A single phenylalanine, carried on a strand beside a methionine-rich helix, marked the site on the target, a liver-like fatty acid-binding protein from the feather stars (Comatulida). The binder was a helical miniprotein of 78 residues.

The target had the sequence MANFSGKYVVQNKENVGAFLTAIGVGQAAQMMGGMMKQQLTIEHEGNGVSFTTVVGTFSLGTREFTLGETKDETLKHSNLEAKVNLHIEDNKLILTETPNEGLERIITKELLEDGNLRETSKIGDITAVSMLNRVAE

The starting binder had the sequence SLLGKYLAKFLYRINETFDKYPKPIEDPEFKEELVEIARDFLEELEELNRRGGSEEEYEEAFRRFQRRVAELLRRASQ

All structures and outcomes described here were computed, and no affinity was measured. On the target, Gly26 led into a helix bearing Gln27, Ala28, Ala29, Met31, Met32 and Met35, with Met36 just beyond it. Nearby, a loop containing Gly56 and Thr57 ran into Phe58. Each variant was made from the best design so far, called the template, and compared with it. The starting binder, which could not be placed on the target with confidence, was the first template.

The first replacement was Asn15Asp, in the binder's first helix, where the asparagine had no contacts that could be assigned. Against the target, this variant showed a predicted gain in affinity, and it became the template. The complex now had a defined structure, in which Asp15 hydrogen-bonded to the backbone of the target's Gln27 and Ala28. Backbone NH groups at the start of a helix lack partners within that helix, and they lie at the positive end of its dipole. A carboxylate suits such a spot, so Asp15 probably capped the target helix better than a neutral amide could.

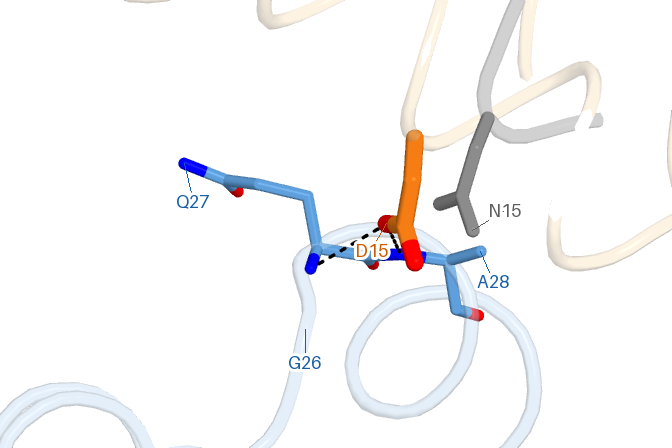
Asn15Asp near the target's Gly26, Gln27 and Ala28, with the old side chain in gray, the new one in orange and target residues in blue. These views use one predicted model apiece and draw its polar contacts as dashes; only those that persist from model to model count as bonds in the text.

Val35, in the binder's third helix, rested against the target's Met31 and Met35. When Val35Ile was evaluated, the binder was predicted to bind about as strongly as the template, and valine was kept. Isoleucine met the same methionines. Both side chains are nonpolar and branched at the β-carbon, and the added carbon apparently offered little.

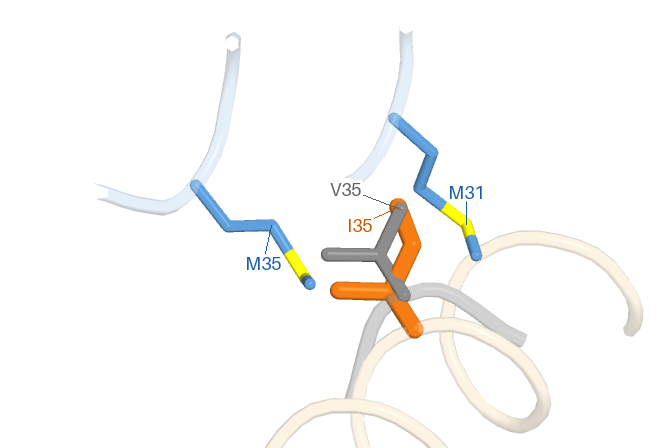
Val35Ile beside Met31 and Met35 of the target.

Val35Gln put a longer, polar side chain in place of the same valine, next to the same methionines. This variant was expected to bind the target more tightly than the template, and the replacement was carried forward. Glutamine also lay against Met31 and Met35, so the contacts did not explain the gain. It is more at home in a helix than a β-branched residue, and it may have laid its methylene groups on the methionines while leaving its amide in water.

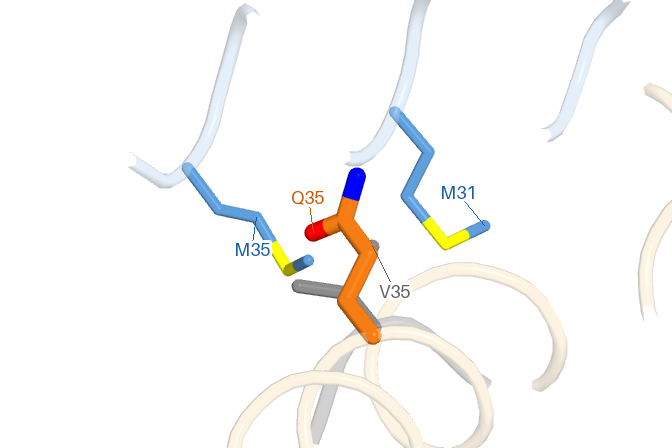
Val35Gln with the target's Met31 and Met35.

The next variant combined Phe18Lys and Glu46Ala. Phe18, in the binder's first helix, had covered the target's Gln27 and Met31. Glu46, in the third helix, had hydrogen-bonded to both the backbone and the side chain of Thr57 while leaning on Thr57 and Phe58. The computed affinity declined sharply, and the template stood. No reliable complex was obtained. A charge had displaced an aromatic ring from a largely nonpolar contact, and a methyl group had displaced a hydrogen-bond acceptor. Either change could have been responsible.

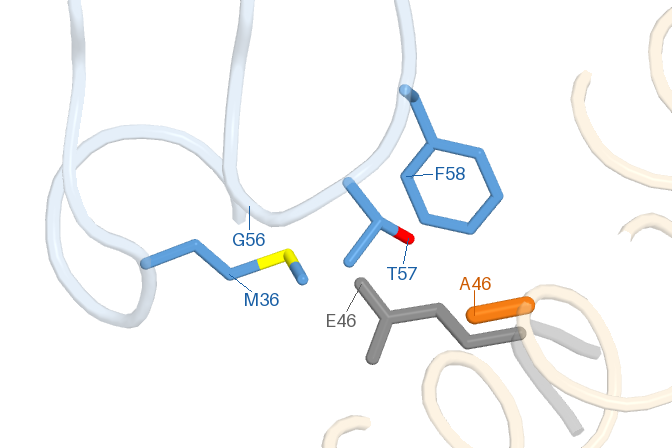
Glu46Ala near the target's Met36, Gly56, Thr57 and Phe58.

Leu7Tyr and Arg39Tyr were then made together. The binder's Leu7, in the first helix, had nestled against the target's Met32 and Phe58, and Arg39, in the third, had lain along Met35. The prediction was a large regression from the template, and both replacements were discarded. The binder no longer had a clear position on the target. Tyrosine's rigid ring may have been too bulky for the leucine's place, or a poor substitute for the flexible stem of arginine, but the two effects could not be separated.

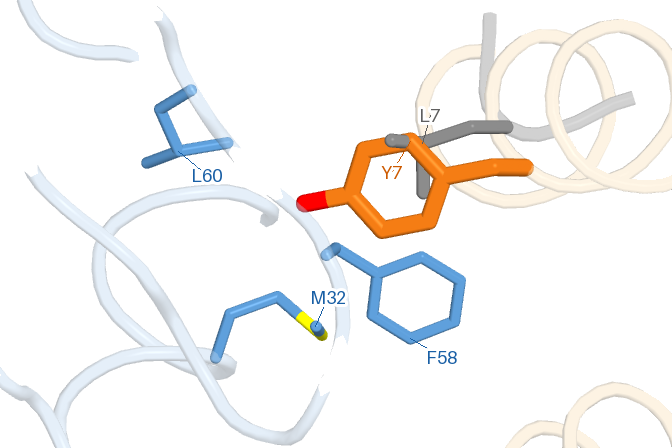
Leu7Tyr among the target's Met32, Phe58 and Leu60.

Another variant paired Leu42Ala with Glu46Pro, one turn apart in the binder's third helix. Leu42 had sat among the target's Met32, Met36 and Phe58, and Glu46 had been bonded to Thr57. With these replacements, the modelled binder held the target far less firmly, and neither was kept. Its placement became uncertain. Alanine would leave a gap in the nonpolar cluster, while proline would remove the carboxylate and might also distort the helix.

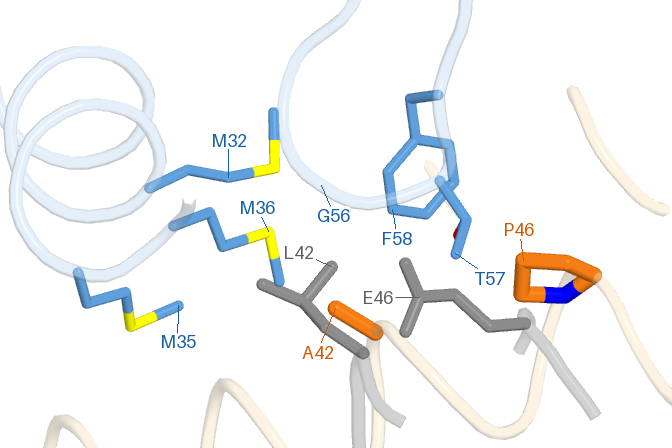
Leu42Ala and Glu46Pro facing the target's Met32, Met35, Met36, Thr57 and Phe58.

Asp15Ser shortened the binder residue that bonded to the backbone of the target's Gln27 and Ala28. The calculation gave a large loss in affinity, so aspartate remained. The variant could not be located on the target with any certainty. Serine often caps helices, but its hydroxyl is uncharged and has less reach. Since asparagine had also left the complex undefined, hydrogen-bonding ability alone seemed insufficient here.

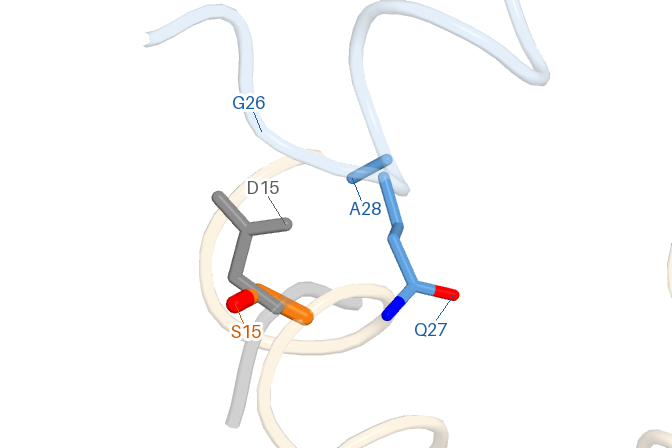
Asp15Ser beside Gly26, Gln27 and Ala28 of the target.

Glu46Lys reversed the charge of the binder side chain that bonded to the target's Thr57 and touched Phe58. This binder was predicted to bind much more weakly than the template and was set aside. It gave no dependable structure of the complex. An ammonium group donates hydrogen bonds but cannot accept them, so lysine presumably could not take over the carboxylate's role at the loop. As a single replacement, it showed that a change at position 46 was enough to upset the modelled interface.

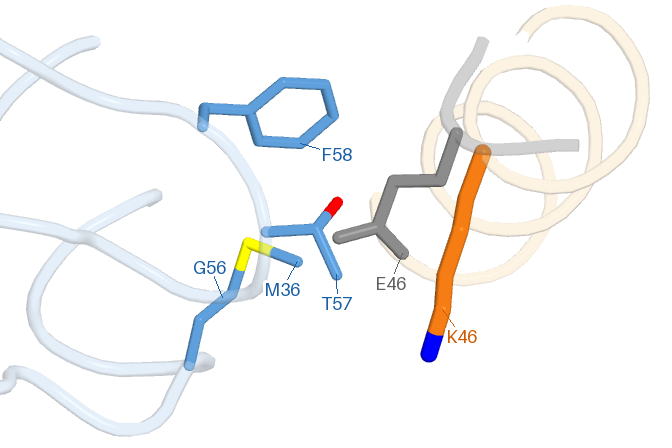
Glu46Lys with the target's Met36, Gly56, Thr57 and Phe58.

Leu11Ala and Thr17Val both fell in the binder's first helix. Leu11 had pressed on the target's Ala28, whereas Thr17 had no persistent contact with the target. The variant was expected to bind more tightly, and it became the template with both replacements. Ala11 only grazed Ala28, and Val17 stayed clear of the target, but the binder's Phe10 now reached Ala28 and Met32. The smaller residue may have made room for that ring, or valine may have acted through the binder's own fold. The gain could not be assigned to either alone.

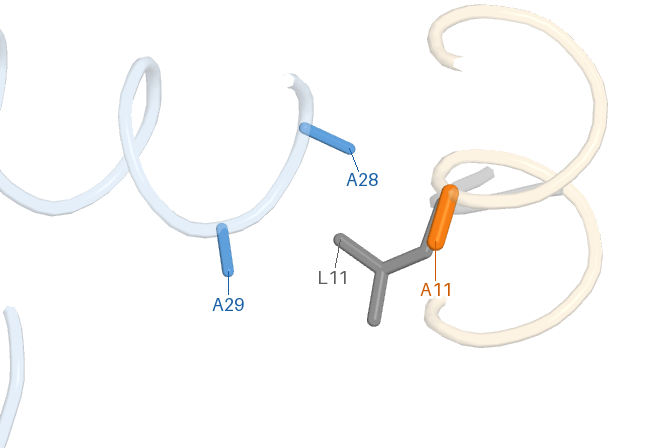
Leu11Ala near the target's Ala28 and Ala29.

In this template the binder's Leu42 touched the target's Met32 and Met36, and Leu42Phe enlarged it to an aromatic ring. The predicted affinity fell steeply, and leucine was retained. Phe42 kept both methionines and added Met35. Elsewhere, however, the binder's Phe10 lost Met32, and Glu46 no longer lay against Thr57. The ring probably wedged the surfaces out of their earlier fit, which illustrates how a residue can gain neighbors at the expense of the interface as a whole.

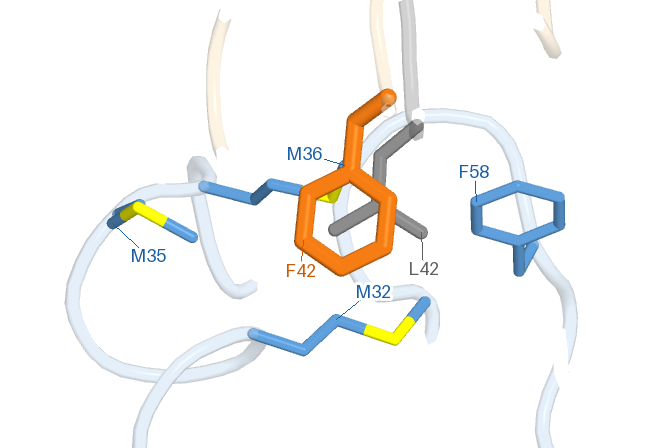
Leu42Phe among the target's Met32, Met35, Met36 and Phe58.

Arg39Lys and Glu46Arg were next introduced into the binder's third helix. Arg39 had rested on the target's Met35, and Glu46 had been hydrogen-bonded to Thr57 while touching it, Met36 and Phe58. The result was a large predicted regression, and the template was unchanged. No convincing arrangement of the two proteins emerged. Arginine, like lysine, cannot supply an acceptor at position 46, which made that replacement the likelier cause, although a contribution from Lys39 was not excluded.

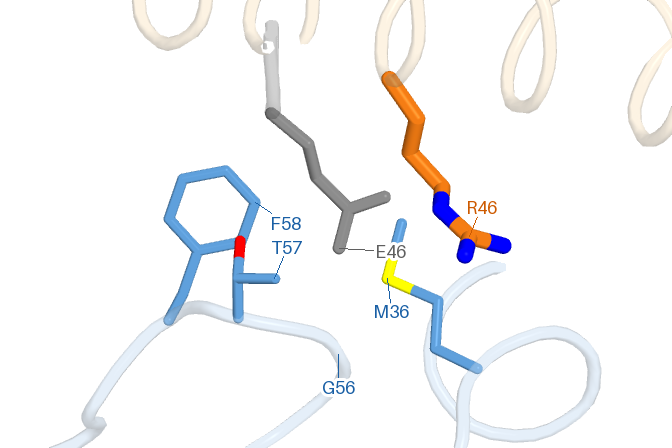
Glu46Arg facing Met36, Gly56, Thr57 and Phe58 of the target.

Gln35Val was combined with Leu42Trp. The binder's Gln35 had lain against the target's Met31 and Met35, and Leu42 against Met32 and Met36. With this pair, the binder was computed to hold the target far less firmly, and it was not adopted. Trp42 spread across Met32, Met35, Met36 and Phe58, while Val35 scarcely reached its methionines. The indole may have propped the helix away from the target. Valine had already been less favorable than glutamine at position 35, however, so both replacements may have contributed.

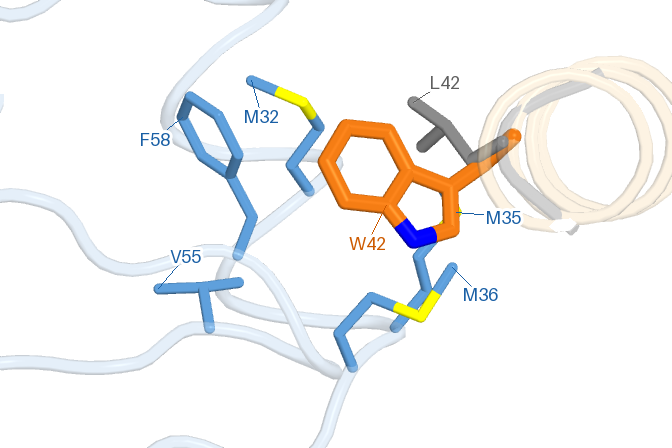
Leu42Trp with the target's Met32, Met35, Met36, Val55 and Phe58.

Leu42Gln placed a polar side chain of similar size at the binder position that met the target's Met32 and Met36. This variant showed a large predicted loss in affinity and was dropped. The model could not settle on a binding position. An amide enclosed by methionines would give up water without finding good hydrogen-bond partners. The same amino acid had been favored at position 35, presumably because it was less buried there.

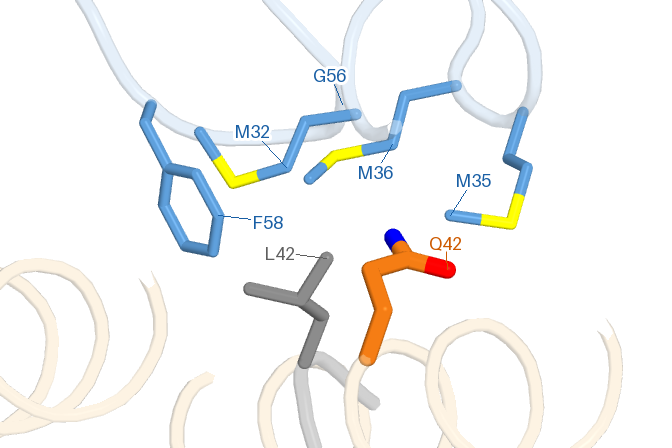
Leu42Gln near the target's Met32, Met35, Met36, Gly56 and Phe58.

Asp15Gln lengthened and neutralized the binder's link to the backbone of the target's Gln27 and Ala28. On evaluation, the binder was predicted to bind much more weakly than the template, and aspartate again stayed. The complex was poorly defined. Asparagine, serine and glutamine differ in length but all lack a charge, so the negative charge was probably what suited aspartate to the end of the target helix.

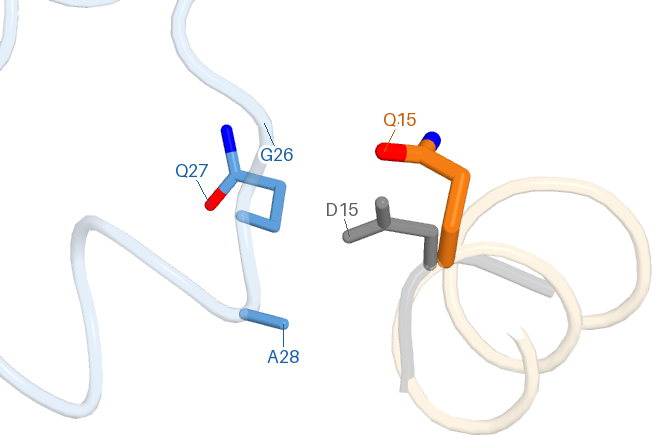
Asp15Gln laid onto the template's pose, beside the target's Gly26, Gln27 and Ala28.

Ala11Leu was made together with Leu73Ile. The binder's Ala11 had only brushed the target's Ala28, and Leu73, in the fourth helix, had no steady partner on the target. The variant was expected to bind more tightly than the template, and both replacements were kept. Leu11 again pressed on Ala28, Phe10 withdrew from Ala28 and Met32, and Ile73 remained away from the target. Leu11 and Phe10 thus seemed to be alternative ways of covering Ala28. Because opposite changes at position 11 had each accompanied a gain, Val17 and Ile73 may have mattered, though neither was tested alone and contacts offered no explanation for them.

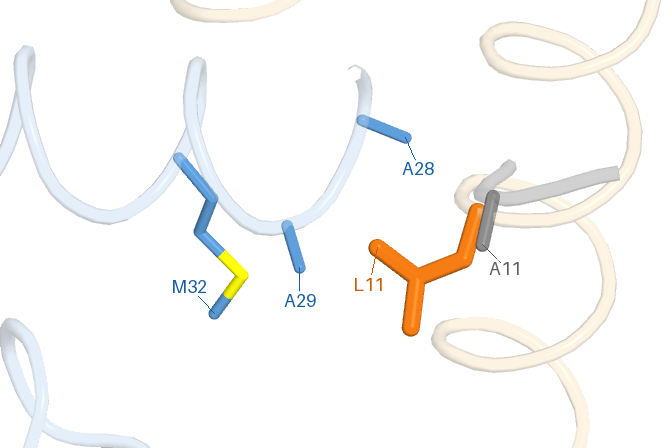
Ala11Leu beside the target's Ala28, Ala29 and Met32.

Leu42Lys and Glu46Met altered the binder's third helix, where Leu42 now touched the target's Met32, Met36 and Phe58 and Glu46 bonded to Thr57. The computed affinity declined greatly, and the template was retained. The variant had no trustworthy placement. Lysine would bring a charge into the nonpolar cluster, and methionine could not reproduce the carboxylate's hydrogen bonds, so either might have accounted for the loss.

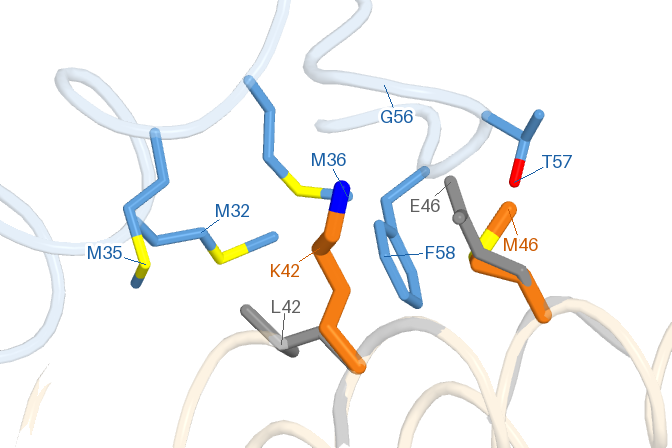
Leu42Lys and Glu46Met laid onto the template's pose, with the target's Met32, Met35, Met36, Thr57 and Phe58.

The best design overall carried Asn15Asp, Thr17Val, Val35Gln and Leu73Ile, with leucine restored at position 11. It was predicted to bind far better than the starting binder, and its interface was modelled with confidence.

Its sequence was SLLGKYLAKFLYRIDEVFDKYPKPIEDPEFKEELQEIARDFLEELEELNRRGGSEEEYEEAFRRFQRRVAELIRRASQ

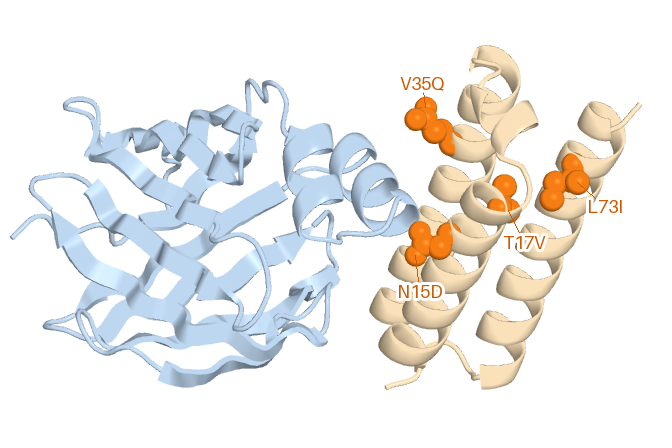
The whole final complex, with the target in pale blue, the binder in pale orange and the side chains that differ from the start as orange spheres.

Taken together, the predictions favored a nonpolar binder face flanked by acidic anchors. Asp15 met the backbone of the target's Gln27 and Ala28, and Glu46 met Thr57. Neutral residues at position 15 and a positive charge at position 46 were to be avoided. Between the anchors, position 42 called for a medium-sized aliphatic side chain, leucine, against Met32, Met36 and Phe58. Phenylalanine and glutamine each fared badly there, as did the paired variants containing alanine, tryptophan or lysine. At position 35, beside Met31, glutamine was preferred to valine or isoleucine.

The rest of the face was less directly tested. The binder's Leu3, Leu7 and Leu45 gathered around the target's Phe58, while Leu11 and Ile14 covered Ala28, with alanine also tolerated at position 11. Ile14, Phe18 and Leu34 lay on Met31, and Ala38 and Arg39 on Met35. Positions 7, 18 and 39 were changed only in paired variants, all predicted to bind far more weakly, so the cautious course was to keep their side chains and avoid adding bulk or buried charge against the methionines.